Engineer: The target is a teichoic acid biosynthesis protein from Tetragenococcus, possibly a single domain. The site spans a strand and nearby helices and loops.

Target sequence: MPDVKRVIKNYREKMNNVTFSRQVEYQKAFEKYKVNDNVILYESFHGKGMTDNPFAIFKYLLNNPEFKNMKHVWVLNNSEDNEYYSYYKKFNNVEFIKTHTKQYFYYLSSAKYLINSVSFPPYFLKKR

Starting 64-residue minibinder: MKRETRIRVNRPLSEEKVDELFRFFISAPGDARYIIEAPTKSGPVYLEADTLEGEAEFIKRTDR

Here is the predicted structure of the unmutated complex.
Amino acid sequence: MPDVKRVIKNYREKMNNVTFSRQVEYQKAFEKYKVNDNVILYESFHGKGMTDNPFAIFKYLLNNPEFKNMKHVWVLNNSEDNEYYSYYKKFNNVEFIKTHTKQYFYYLSSAKYLINSVSFPPYFLKKR
Amino acid sequence: MKRETRIRVNRPLSEEKVDELFRFFISAPGDARYIIEAPTKSGPVYLEADTLEGEAEFIKRTDR
Repeated sequence: MPDVKRVIKNYREKMNNVTFSRQVEYQKAFEKYKVNDNVILYESFHGKGMTDNPFAIFKYLLNNPEFKNMKHVWVLNNSEDNEYYSYYKKFNNVEFIKTHTKQYFYYLSSAKYLINSVSFPPYFLKKR
Repeated sequence: MKRETRIRVNRPLSEEKVDELFRFFISAPGDARYIIEAPTKSGPVYLEADTLEGEAEFIKRTDR
């Protein structure tokens, strides 16, 4: 029978390693890429939906000619039954990504504007 | 109990440009507390505003 304390310790060490790995990937992207002036990254509720004020800003900017050249990138971890994904994926200036992918670290490090309804990752500490 | 919307600017800008963009972003429909962090030559600038029924009230500004 496994020791409960050892199981908990092993889980904590696994989660710490994941967090460190994400920090490394973010830092690599930050050092490799320069700011992309045409990109806005949106995230509501840790990628759970296209909601709240980030969604309102997104819709407002899509209809604004001053921002016609912007690429709008949404963090959306579950797109399958999302009606907004089905609608907006057809736009050539809207892109969808998942958290903690290589694309996520690229956009997190290089988007011109980042708009978030909760919080940025704890490793999001580098400044240009 | 308004939800916060955090905006980070990755491109260093003049303070005048940061103010302009901040005012533009908070003009989007919906009530929220906005917190914007943007780099400038003098260091990061932090701007906050509450919006309510189309009105905005600026709370504070911090330079570093």

Analyst: All structures and outcomes here come from computation, not measurement. The binder's first strand pairs with the target's, with backbone hydrogen bonds from binder R6, R8 and N10 to target N116, L114 and K112. On the binder's helix, F24 rests against target Y60, L61, N64 and F67, and F25 against target Y113. Each trial builds on the best design so far, called the reference, and only an improvement replaces it.

Engineer: Is the variant with P to W's smaller hydrophobic counterpart I at position 44 a stronger binder than the reference?

Analyst: No, P to I is predicted to be weaker. Binder P44, on the third strand, has no stable contact, while I44 reaches target K127. Elsewhere, contacts shift both ways, and binder F25 loses target Y113, which may outweigh the gains.

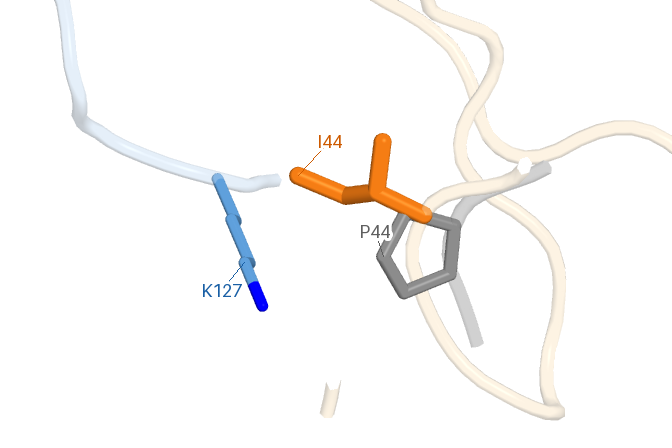
P to I at position 44 beside target K127, with the old side chain gray, the new one orange and the target blue. In every panel, a dashed line is a polar contact in that particular model; some don't hold up in repeat predictions, and the text doesn't count them.

Engineer: Would R to M at position 6, R to E at 23 and F to K at 24 make binding worse or better?

Analyst: Worse, as modelled. Binder M6 keeps the backbone bond and adds target F120, while position 23 stays off the interface. Binder K24 retains target F67 and forms a salt bridge with E66, but gives up Y60, L61 and N64. No single substitution can be blamed.

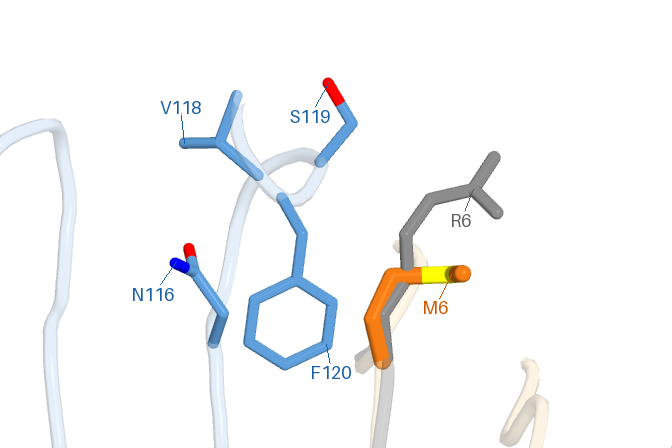
R to M at position 6, with target N116, V118, S119 and F120.

Engineer: Tell me whether F to Y at position 25 improves affinity.

Analyst: No, predicted affinity drops sharply, and no reliable pose emerges. Binder F25 lies against target Y113 in hydrophobic surroundings that may have no room or partner for a hydroxyl.

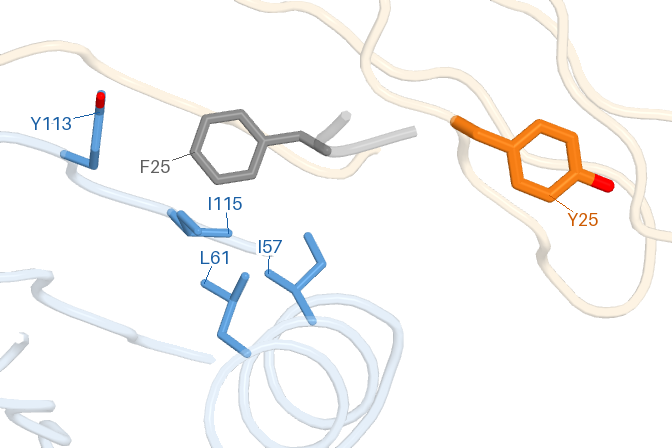
F to Y at position 25, laid onto the reference pose, with target I57, L61, Y113 and I115.

Engineer: Comment on whether R to I at position 6, R to F at 8 and F to I at 25 favour binding.

Analyst: They strongly disfavour it in the prediction, leaving the placement uncertain. Binder R8's packing against target L114, F120 and F124 and binder F25's against target Y113 are both at stake, so the cause is unresolved.

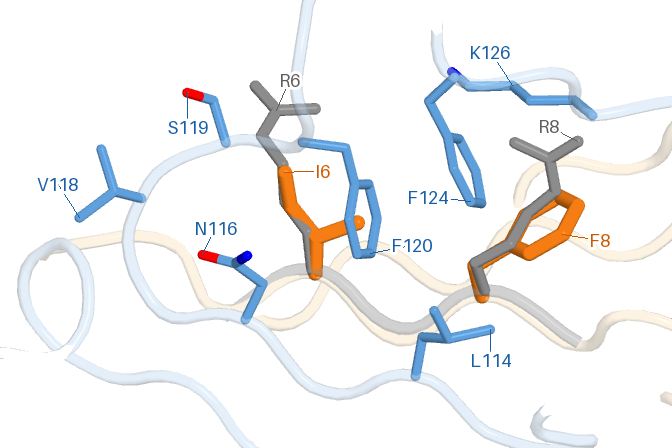
R to F at position 8 and R to I at 6, with target residues including L114, N116, F120 and F124.

Engineer: Is E to D at position 37 a downgrade?

Analyst: Yes, a predicted downgrade. This second-strand residue keeps its salt bridge to target K127, but the pose shifts: binder A28 loses target I57 and Y60, and binder F24 loses target N64. Perhaps the shorter acid pulls the binder out of place.

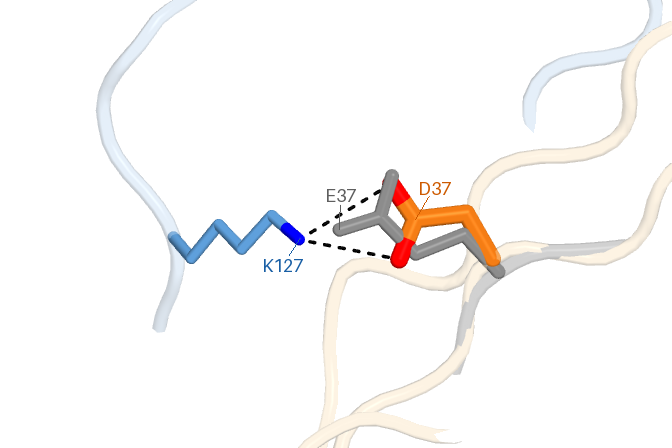
E to D at position 37, with target K127.

Engineer: Do I to K at position 7 and R to T at 8 give better affinity?

Analyst: No, far poorer predicted affinity, without a dependable pose. Binder I7 sits against target I115, so lysine may bury a charge. Threonine probably lacks R8's reach across the target's aromatic rings.

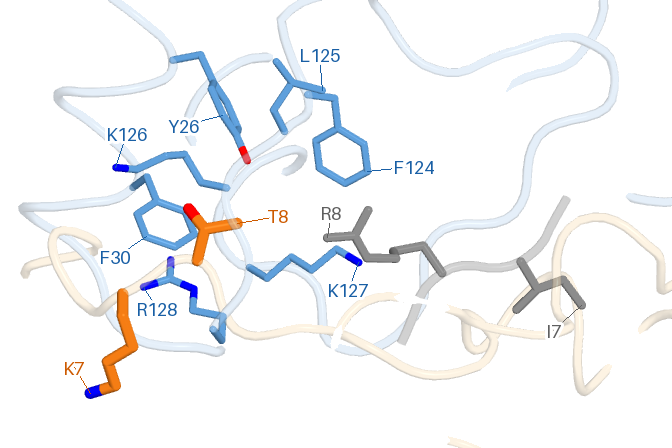
I to K at position 7 and R to T at 8, laid onto the reference pose, with target residues including F124, L125 and K126.

Engineer: Is the variant with R to W at position 3 and A to D at 28 stronger?

Analyst: No, it is predicted to be much weaker and cannot be placed reliably. Replacing binder R3 removes a salt bridge to target D52. Binder A28, in a loop, nestles against target I57 and Y60, a likely poor home for an acid.

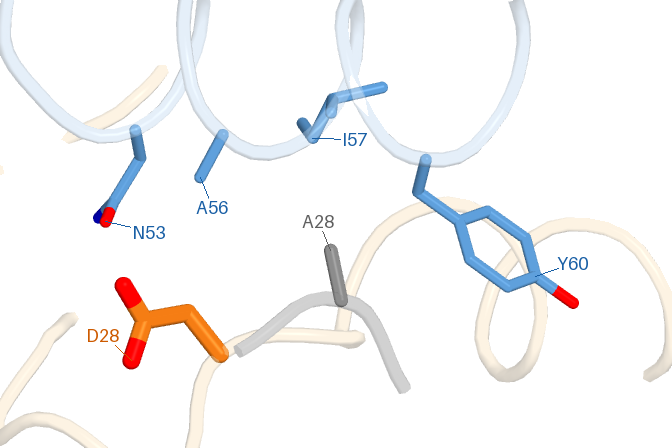
A to D at position 28, with target N53, A56, I57 and Y60.

Engineer: Would R to E at position 6 with F to Y at 25 be worse or better?

Analyst: Far worse in the prediction, with no trustworthy pose. The tyrosine does that alone, so this says little about glutamate on the binder's pairing strand.

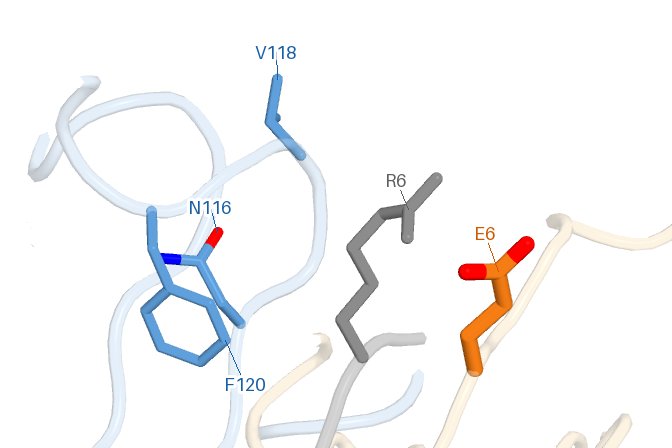
R to E at position 6, laid onto the reference pose, with target N116, V118 and F120.

Engineer: Does E to F at position 4 favour or disfavour binding?

Analyst: It strongly disfavours predicted binding. Binder E4, in a loop, only grazes target N116 and S117, and the variant has no clear pose. The contacts don't explain the loss.

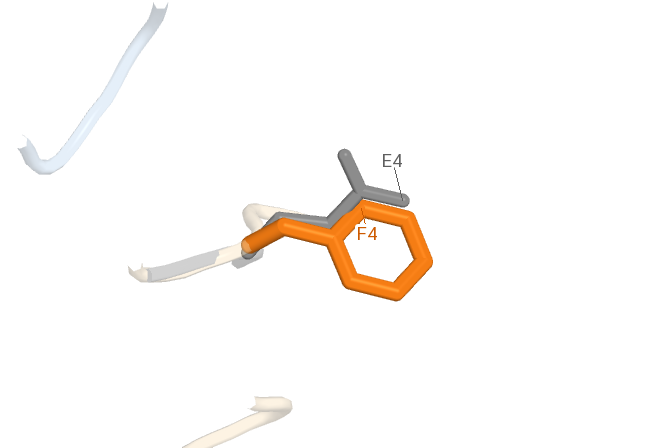
E to F at position 4, with no target residue near enough to draw.

Engineer: Should R to Q at position 6 count as a downgrade?

Analyst: No, a predicted upgrade, and it becomes the reference. Binder Q6 keeps the backbone bond to target N116 and adds a hydrogen bond to the backbone of V118, which its amide may suit. Binder N10 also gains a bond to target S109 and binder F25 reaches target F67, though binder P29 leaves target Y60.

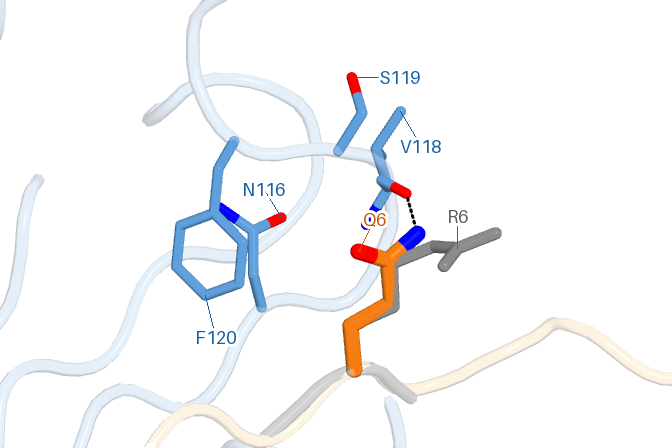
R to Q at position 6, with target N116, V118, S119 and F120.

Engineer: Do R to L at position 3, Q to H at 6 and F to T at 25 give better affinity?

Analyst: No, much poorer computed affinity. Binder L3 touches target D52 without the salt bridge. Binder H6 trades the bond to target V118 for packing against V118, S119 and F120. Binder T25 loses target L61, F67 and Y113, plausibly a major cost.

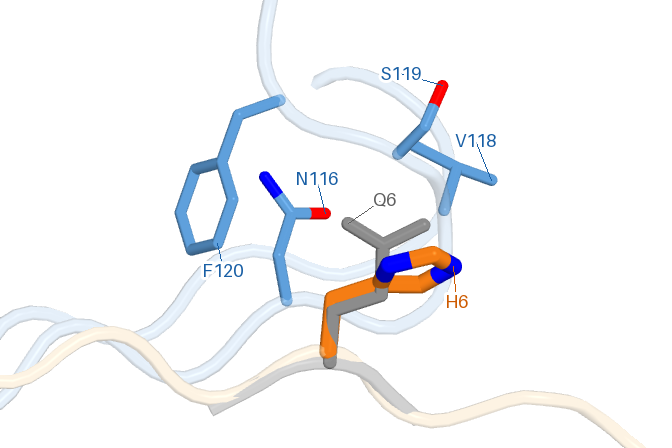
Q to H at position 6, with target N116, V118, S119 and F120.

Engineer: Is the variant with N to Y at position 10, L to M at 21 and E to Y at 37 stronger?

Analyst: No, far weaker as modelled, and posed differently. Binder N10's bonds to the backbone of target S109, A111 and K112 vanish, as does binder L21's contact with target Y113. Binder Y37 meets target F120 in place of the K127 salt bridge. Those polar anchors may help set the orientation.

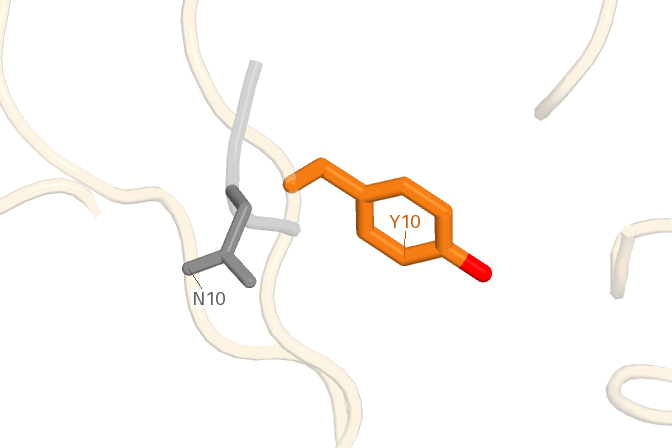
N to Y at position 10, with the old binder laid onto the new pose and no target residue near enough to draw.

Engineer: Would D to E at position 19 with P to I at 44 be worse or better?

Analyst: Better, by prediction, and both carry forward. Binder position 19, in the helix, has no stable contact either way. Binder I44 gains target K126 and K127, plausibly along their hydrocarbon stems, while binder E37 switches its salt bridge from K127 to K126. Since I44 alone hurts the starting design, its value may depend on Q6 or E19.

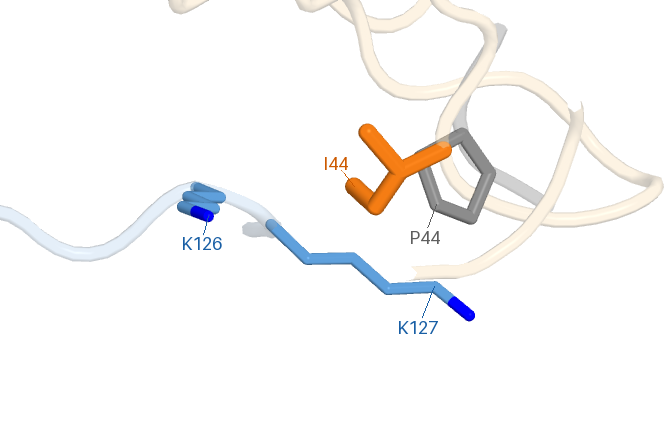
P to I at position 44, with target K126 and K127.

Engineer: Comment on whether R to Y at position 11, F to S at 24 and I to R at 44 favour binding.

Analyst: They heavily disfavour predicted binding, and the pose is unresolved. Binder R11's salt bridge to target D37 is removed, serine is unlikely to cover target Y60, L61 and F67, and binder R44 may repel target K126 and K127.

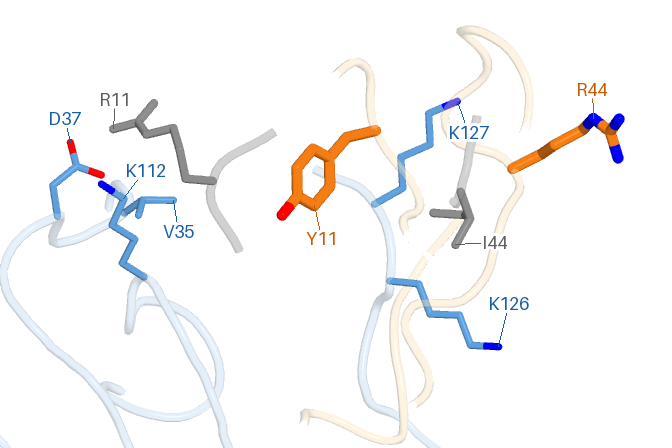
R to Y at position 11 and I to R at 44, laid onto the reference pose, with target V35, D37, K112, K126 and K127.

Engineer: Is F to L at position 25 a downgrade?

Analyst: Yes, a large predicted one. In this reference, binder F25 touches target I57, L61, F67, Y113 and I115, whereas leucine merely brushes I57. Binder A28 also loses target I57 and Y60. The pocket apparently needs the ring's shape as well as its hydrophobicity.

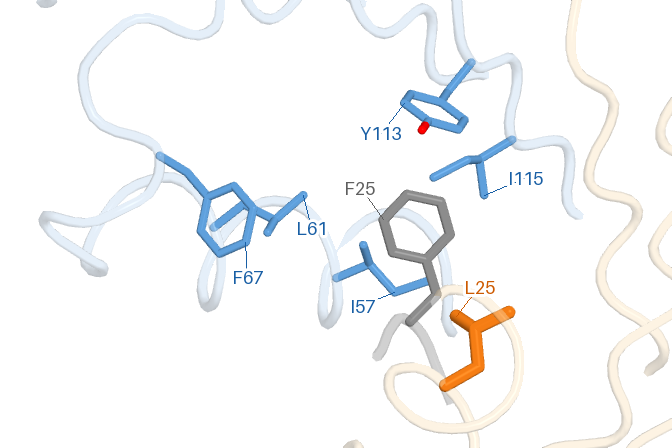
F to L at position 25, with target I57, L61, F67, Y113 and I115.

Engineer: Do T to I at position 5, V to T at 9 and F to I at 24 give better affinity?

Analyst: Yes, better predicted affinity, so all are kept. Binder I5 adds target N53 and S117 to the existing P54 contact, and binder T9 retains target Y113. Binder I24 keeps only target F67, and binder Q6 loses its bond to target V118. Broader packing at position 5 may compensate, but no trial isolates it.

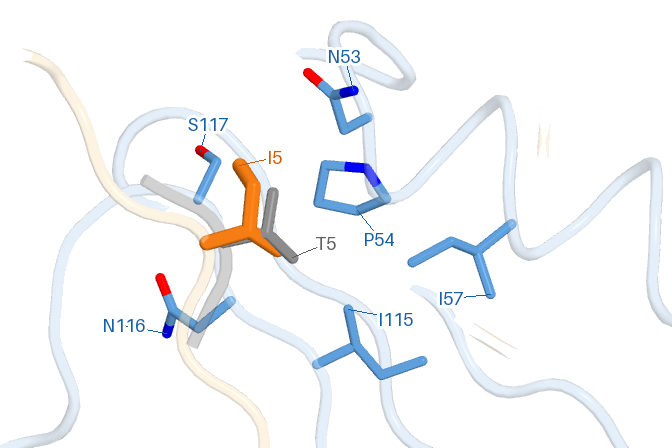
T to I at position 5, with target residues including N53, P54 and S117.

Engineer: Which design is best overall?

Analyst: That one, carrying I5, Q6, T9, E19, I24 and I44. It is predicted to bind far better than the start, with a confidently modelled interface.

Final sequence: MKREIQIRTNRPLSEEKVEELFRIFISAPGDARYIIEAPTKSGIVYLEADTLEGEAEFIKRTDR

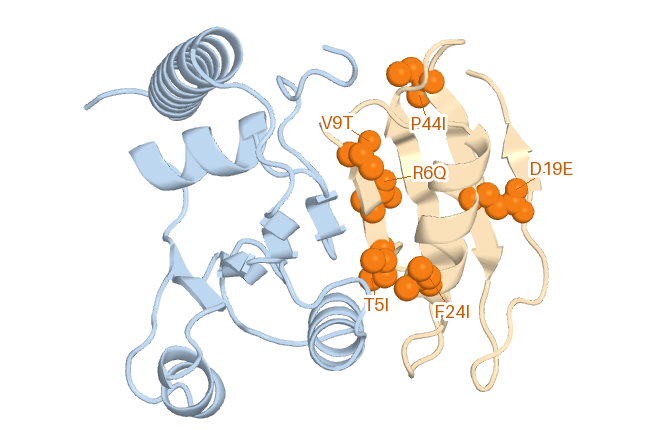
The final complex, with the target pale blue, the binder pale orange and side chains that differ from the start as orange spheres.

Engineer: What does this target want from a binder?

Analyst: The predictions favour a paired strand with glutamine at 6, hydrophobic I7 against target I115, and long R8 across target L114, F120 and F124, followed by N10 bonding to the target backbone. The clearest preference is binder F25 in the hydrophobic pocket, where tyrosine and leucine both fare badly. Glutamate beats aspartate at binder position 37, beside the target's lysines.

Combined substitutions more tentatively support isoleucine at binder positions 5, 24 and 44, small A28, and R11 opposite target D37. The predictions argue against phenylalanine at 4 and, less certainly, against charges at 7, 24, 28 or 44.